Reading an antibody interface on a DUF4262 protein, edit by edit

The starting design is an antibody Fv whose two chains, VH and VL, sit against a DUF4262 domain-containing protein.

Target sequence: MEKIKAGIEHYGWYVIQVLEDDNNPPFGYSIGLFETFGHPEVLIVGLKLELIHSLINIIGEQIRNGETFQESHFYSDILTNYQCYFTSVNPESYNDYVYQAINYYNESNFPLLQYIYPTVKGIYPWEAEWPEEIAYLQPILGKSPYA

Starting design: VH: EVQLVQSGPELKKPGASVKVSCKASGYTFIDDDINWVRQAPGQGLEWMGWIVEIGRITTYADDFKGRFVFSLDTSVSTAYLQISSLKAEDTAVYYCERDYYYDNWGQGTLVTVSS VL: DIQVTQSPSSLSASVGDRVTITCITSTDDTLYSNWYQQKPGKVPKLLISGTTKLQPGVPSRFSGSGSGTDFTLTISSLQPEDVATYYCLQYYGESPTFGQGTKVEIK

A model of the two together, with the target as the first chain:
Amino acid sequence: MEKIKAGIEHYGWYVIQVLEDDNNPPFGYSIGLFETFGHPEVLIVGLKLELIHSLINIIGEQIRNGETFQESHFYSDILTNYQCYFTSVNPESYNDYVYQAINYYNESNFPLLQYIYPTVKGIYPWEAEWPEEIAYLQPILGKSPYA
Amino acid sequence: EVQLVQSGPELKKPGASVKVSCKASGYTFIDDDINWVRQAPGQGLEWMGWIVEIGRITTYADDFKGRFVFSLDTSVSTAYLQISSLKAEDTAVYYCERDYYYDNWGQGTLVTVSS
Amino acid sequence: DIQVTQSPSSLSASVGDRVTITCITSTDDTLYSNWYQQKPGKVPKLLISGTTKLQPGVPSRFSGSGSGTDFTLTISSLQPEDVATYYCLQYYGESPTFGQGTKVEIK
Repeated sequence: MEKIKAGIEHYGWYVIQVLEDDNNPPFGYSIGLFETFGHPEVLIVGLKLELIHSLINIIGEQIRNGETFQESHFYSDILTNYQCYFTSVNPESYNDYVYQAINYYNESNFPLLQYIYPTVKGIYPWEAEWPEEIAYLQPILGKSPYA
Repeated sequence: EVQLVQSGPELKKPGASVKVSCKASGYTFIDDDINWVRQAPGQGLEWMGWIVEIGRITTYADDFKGRFVFSLDTSVSTAYLQISSLKAEDTAVYYCERDYYYDNWGQGTLVTVSS
Repeated sequence: DIQVTQSPSSLSASVGDRVTITCITSTDDTLYSNWYQQKPGKVPKLLISGTTKLQPGVPSRFSGSGSGTDFTLTISSLQPEDVATYYCLQYYGESPTFGQGTKVEIK
């Protein structure tokens, strides 16, 4: 908790990284984007932890510079040559993922977006072409565009 | 199977530049990174940084911010390390390495910087 | 970048001895450690990933443990083919850091 408070005070947000285990993909999320900027926290599931950390920092710096990312929107300008999508995380998923954010805010009433990434060919997890060998890596924790 | 094949040894003078290539074969479409690792003669391993295809995100270790530049050319599945303003202390073997999960290392590229 | 202190820098032991190599980080933020073996003239080989996961084809005499600041590679019974230099790679945030290495020799 002290490191989280210090990171938020110094940088505006802190990044939590959670190592994979036999049954669960790795994931990470921000704490402090909501307190510092009024922006939803950001959750990323299924990427290498180092990359998750970099992506959350990239998103955080864009938010610091005035960007606002909204649920149910595609964005093409966060990363060079890659699209992404944001969805609001269902409240029932908060306890499975963002435990330290719940502790920091003392409740689950902070907004949370899932950053959803496609394959290098632009295929998203809700598409039929999403590769079977990686299907478990990115569960969709909110509404998809076609649901 | 995935293989990383690096360009051959380089002999350079101080002040010159060098570009080491690392060609991946058998590469998959998942968000693999390429790490660069330096080993000076008789010395230990130093992690220099990494580059990943998604967004061309780069991270450099503190000692390698400046003269060291990573890049990718996805059309030929090749990662590059460019070193500018070469110094004698840049003499080392430079490895590319993919993802700790699969333990794939290039064979190393010896860069020698001497007068 | 975190600081990593690997100890000992070298050791000499007999065949069959238990060997312990330790990496200590400057902060307790290390998420996990990997352990690499490098024989002279060869590229490094991953032995242990994620602090404890033995890689395929690596003998079971190798094991890894640790958390917080202290991470350890253990060779339960040293064999002649284990003569090498061993490195930890400590992961924190976006930038892992190698320990300086431990040269293991047979008496």

Numbering runs sequentially along each chain. Binder residues carry VH or VL, and all others are the target's. Every structure and binding effect here is computed, and none is measured.

CDR-H2 lays hydrophobic side chains over the target's L51, L55 and I58, on a helix, and L79 and Y82, in a loop. CDR-H1 reaches K48, P131 and E133. CDR-L1 pairs two aspartates with K3 and joins CDR-L3 around Q17 and E50. Each variant is compared with the parent sequence, meaning the best design so far.

1. VL Y32, in CDR-L1, rests on L19 and hydrogen-bonds to E50. In CDR-L3, VL G93 bonds to Q17 through its backbone, and VL E94 bonds to H53, S54 and N57. Would VL Y32L+G93Y+E94P strengthen the grip on the target? Prediction: No, it weakens the grip greatly. The model finds no convincing placement for the binder. Three hydrogen-bonding positions change at once, so none can be singled out.

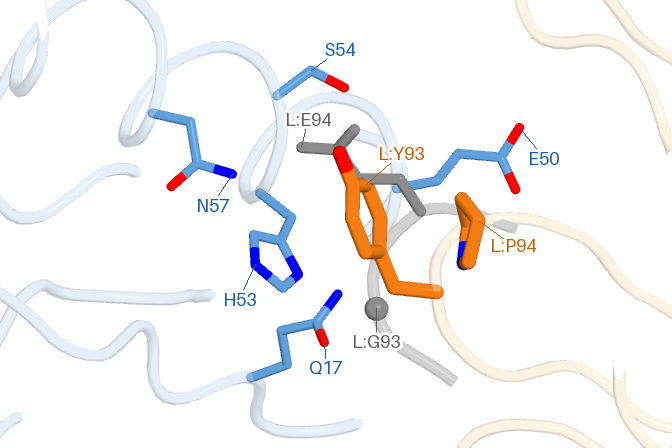
VL G93Y and E94P near target Q17, E50, H53, S54 and N57, with old side chains gray, new ones orange and target residues blue. Each close-up shows one of several predicted models, with close polar atoms joined by dashes; the description keeps to bonds found in a majority of the models.

2. VL Y32 offers its ring to L19 and its hydroxyl to E50. Does VL Y32I, on its own, damage the interface? Prediction: Yes, binding likely suffers badly. Again no reliable pose emerges. Isoleucine is shorter and cannot donate a side-chain hydrogen bond, so it probably replaces neither of tyrosine's roles.

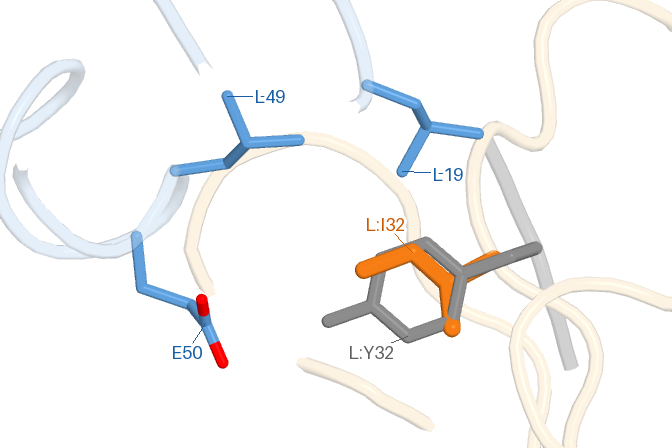
VL Y32I with target L19, L49 and E50.

3. VH F29, in CDR-H1, lies against P131 and E133, while VH I54, in CDR-H2, meets L51, L79 and Y82. VL Y32 still spans L19 and E50. Is complex formation favoured or disfavoured by VH F29V+I54V together with VL Y32F? Prediction: Disfavoured. VH V29 only grazes I134, VH V54 gives up L51, and VL F32 keeps L19 but loses the bond to E50. VH I30 gains T119 and V120, and VH Y100 gains E50. Smaller side chains or the missing hydroxyl could explain the setback, but their shares are unknown.

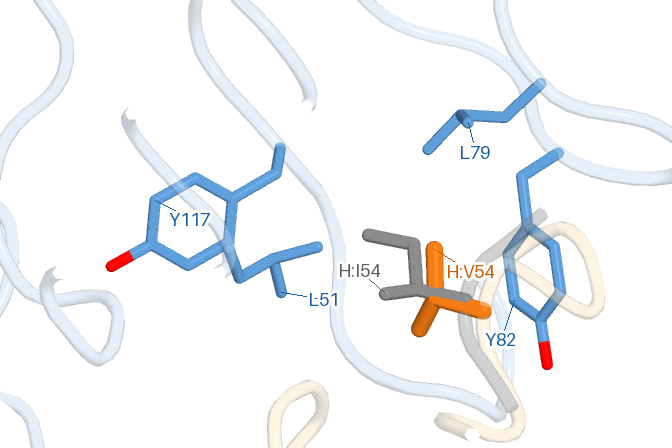
VH I54V with target L51, L79, Y82 and Y117.

4. VL G93 has no side chain and holds Q17 through its backbone. How does VL G93L affect recognition of the target? Prediction: Recognition suffers severely, and the binder has no dependable pose. Both leucine and tyrosine here appear in variants that fare this way, suggesting that the loop needs glycine's small size or backbone freedom to approach Q17.

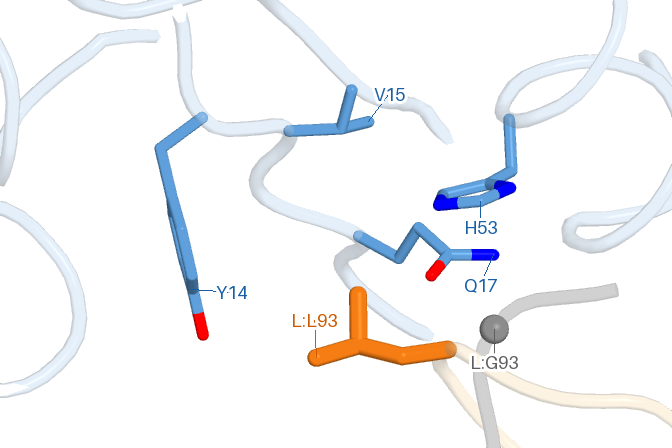
VL G93L with target Y14, V15, Q17 and H53.

5. VH T59, in CDR-H2, just brushes S54. Suppose you need a binder at least as good as the parent sequence: does VH T59S clear that bar? Prediction: Yes, it roughly matches it. Serine makes no lasting contact, so threonine's extra methyl group probably contributes little. A tie leaves the parent sequence in place.

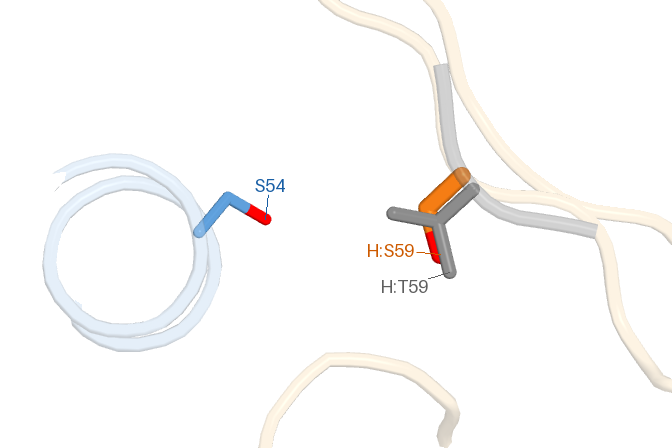
VH T59S with target S54.

6. VH Y100, in CDR-H3, makes only glancing contact with E20. Would VH Y100F tighten the binder's hold? Prediction: No, it loosens the hold considerably. The phenylalanine settles against E50, while VH I54 loses L79 and VL E94 loses its bonds to H53 and the S54 backbone. Such distant losses suggest a shifted pose, perhaps because a wholly nonpolar ring suits this charged patch poorly.

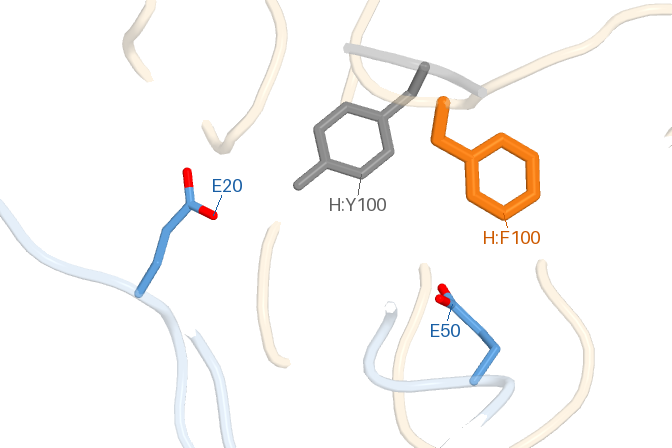
VH Y100F with target E20 and E50.

7. VH F29 leans on P131 and E133. Does VH F29Y harm the interface? Prediction: No, it likely benefits binding. The tyrosine lies against I134, VH I30 picks up T119, and VH D31 gains a hydrogen bond to the K48 backbone. The new hydroxyl has no evident partner, so the gain may come from CDR-H1 seating differently. This variant becomes the parent sequence.

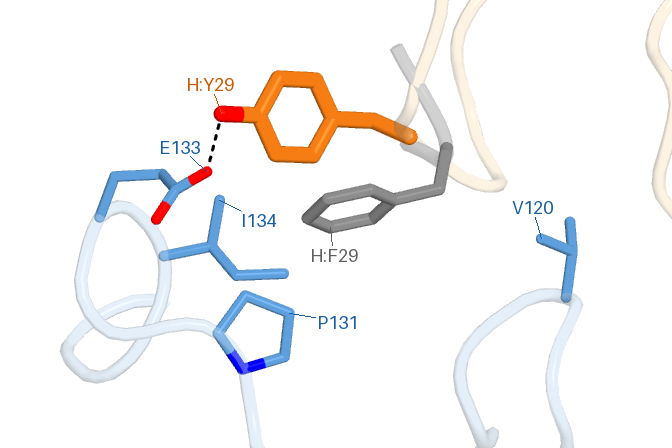
VH F29Y with target V120, P131, E133 and I134.

8. VH I57, in CDR-H2, covers L55, I58 and L79. Does VH I57V favour or disfavour the complex? Prediction: It disfavours it. Valine touches L51 and L79 but no longer L55 or I58. VH E53 gains V120, and VH D31 loses its bond to the K48 backbone. One carbon shorter, valine probably covers this hydrophobic face of the helix less fully. The edit is dropped.

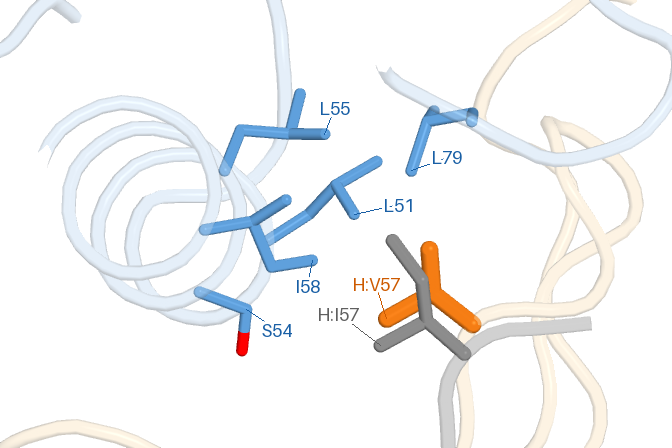
VH I57V with target L51, S54, L55, I58 and L79.

9. VH Y29 sits on I134. In CDR-H2, VH E53 hydrogen-bonds to Y82, and VH R56 has no regular partner. What does VH Y29F+E53D+R56N do to recognition? Prediction: Recognition looks essentially the same. VH F29 contacts P131, E133 and I134 and forms a backbone-to-backbone bond with V120. VH D53 merely skims T80 and N81, while VH N56 rests on T80. Gains and losses may cancel, and tyrosine at VH 29 seems dispensable in this company. The parent sequence stays.

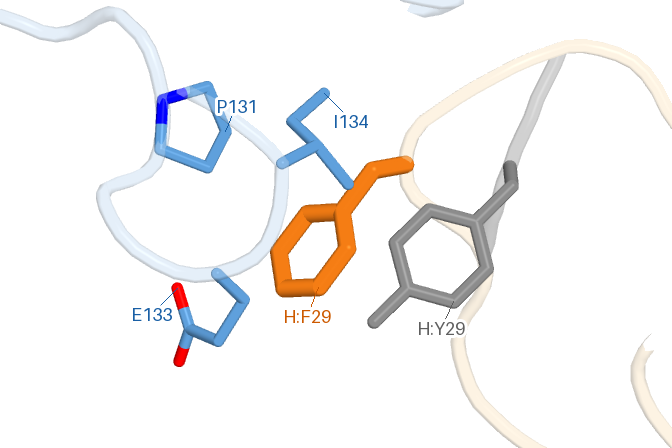
VH Y29F with target P131, E133 and I134.

10. VH I30, in CDR-H1, nestles among L47, Y117, T119 and V120. Is VH I30M at least as good as the parent sequence? Prediction: No, it falls short. Methionine keeps only V120, and K48 loses both its backbone bond to VH D31 and its salt bridge to VH D99. A flexible, unbranched chain may seat the loop less well than compact isoleucine.

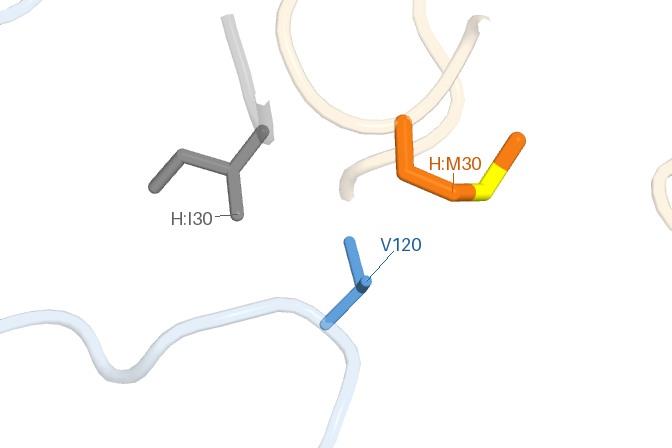
VH I30M with target V120, the old binder laid onto the new pose.

11. VH I30 still occupies that hollow, and VH E53 still bonds to Y82. Would VH I30T+E53T strengthen the grip? Prediction: No, it weakens it. VH T30 scarcely reaches Y117, V120 and I134, and VH T53 has no stable contact. VH Y29 gains a backbone bond to V120, but VH D31 again loses its bond to the K48 backbone. Threonine may be too small and polar at VH 30, although the second edit could also be responsible.

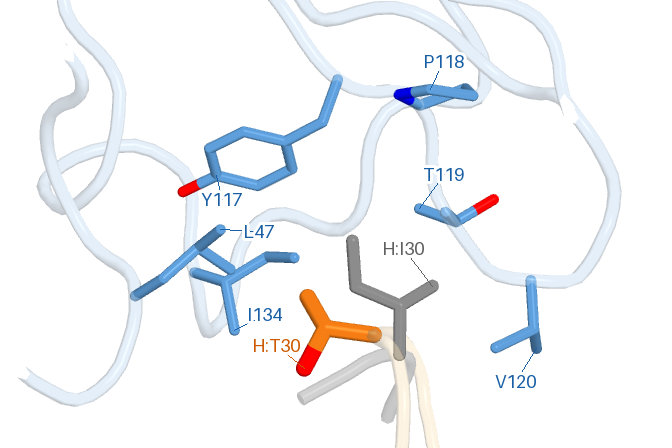
VH I30T with target L47, Y117, P118, T119, V120 and I134.

12. VH D33, in CDR-H1, forms a salt bridge with K48, and VH Y100 now has no persistent contact. Does VH D33S+Y100R damage the interface? Prediction: No, binding likely improves. Serine hydrogen-bonds to K48, arginine lies along K48 and bonds to the G46 backbone, and VH I30 adds Y82. A long polar side chain may suit this loop better than a ring, with serine preserving a link to the lysine. Neither edit is tested alone, and both enter the parent sequence.

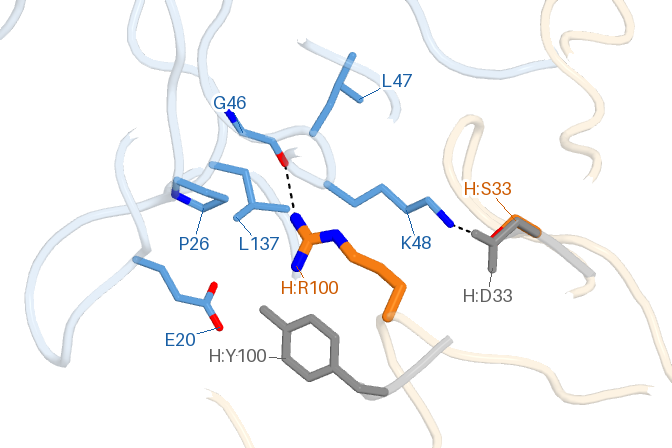
VH D33S+Y100R with target E20, G46, L47 and K48, the old binder laid onto the new pose.

13. VH I54 bridges L51, L79 and Y82. Is complex formation favoured or disfavoured by VH I54L? Prediction: Neither; it is about unchanged. Leucine keeps L79 and Y82 but lets go of L51, and VH I30 loses Y82. An equally large hydrophobic side chain apparently serves, perhaps because VH W50 and VH V52 also cover L51. The parent sequence keeps isoleucine.

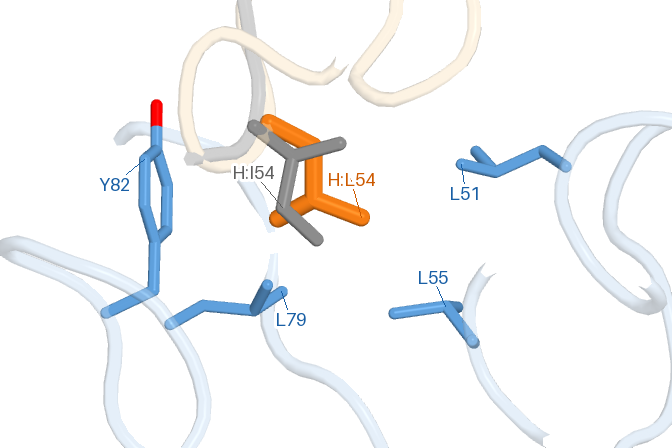
VH I54L with target L51, L55, L79 and Y82.

14. VH Y101, in CDR-H3, grazes L137. VL L31, in CDR-L1, rests on Q17, and VL E94 starts out bonded to H53, S54 and N57. How does VH Y101P together with VL L31V+E94D affect recognition? Prediction: Recognition improves. VH P101 makes no sustained contact, VL V31 keeps Q17, and VL D94 lies against E50 and bonds to S54. VH D31 gains packing on K48, while VH I30 loses L47, Y82 and V120. These contacts do not explain the gain. Proline might stiffen CDR-H3, but no variant isolates it. All three edits are kept.

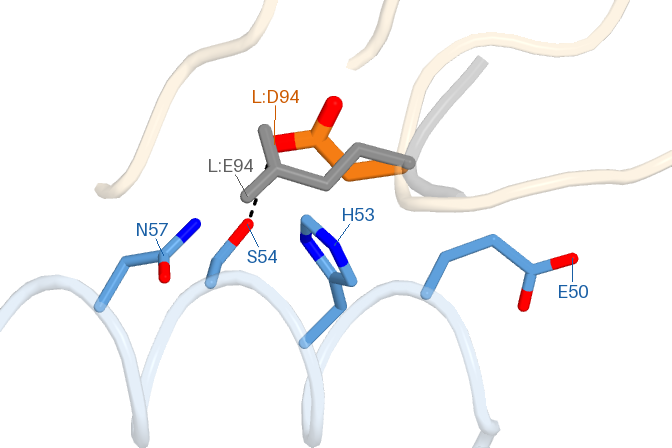
VL E94D with target E50, H53, S54 and N57.

That last variant is the best overall. It carries VH F29Y+D33S+Y100R+Y101P and VL L31V+E94D, has a confidently modelled interface, and is predicted to bind far better than the start.

Final design: VH: EVQLVQSGPELKKPGASVKVSCKASGYTYIDDSINWVRQAPGQGLEWMGWIVEIGRITTYADDFKGRFVFSLDTSVSTAYLQISSLKAEDTAVYYCERDRPYDNWGQGTLVTVSS VL: DIQVTQSPSSLSASVGDRVTITCITSTDDTVYSNWYQQKPGKVPKLLISGTTKLQPGVPSRFSGSGSGTDFTLTISSLQPEDVATYYCLQYYGDSPTFGQGTKVEIK

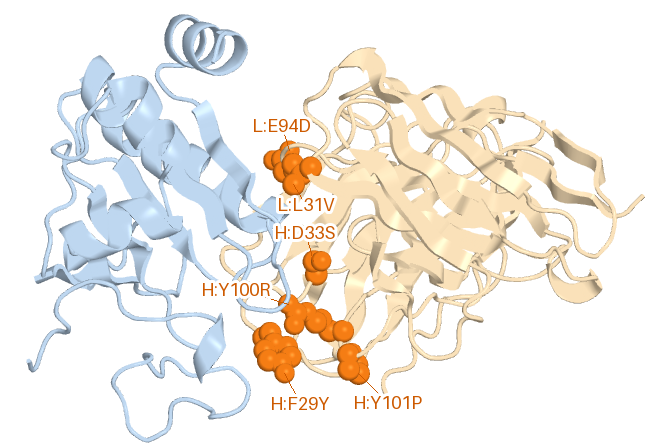
The whole final complex, with the target pale blue, the binder pale orange and side chains that differ from the start as orange spheres.

The predictions favour a binder that gives the target's hydrophobic patch at L51, I58, L79 and Y82 enough nonpolar bulk: tryptophan and valine at VH 50 and 52, isoleucine or leucine at VH 54, and isoleucine at VH 57. They also favour an aromatic ring at VH 29 and isoleucine at VH 30, near Y117. Around K48 they favour polar partners, namely VH D31, VH S33 and VH D99. VH R100 accompanies these, though it ends up close to the lysine's like charge.

On the other chain, the favoured design keeps VL Y32 for L19 and E50, VL G93 for Q17, VL D94 for S54, and VL D28 and VL D29 for K3. The predictions argue most strongly against an aliphatic residue at VL 32, bulk at VL 93 and phenylalanine at VH 100, and more moderately against valine at VH 57 and methionine at VH 30.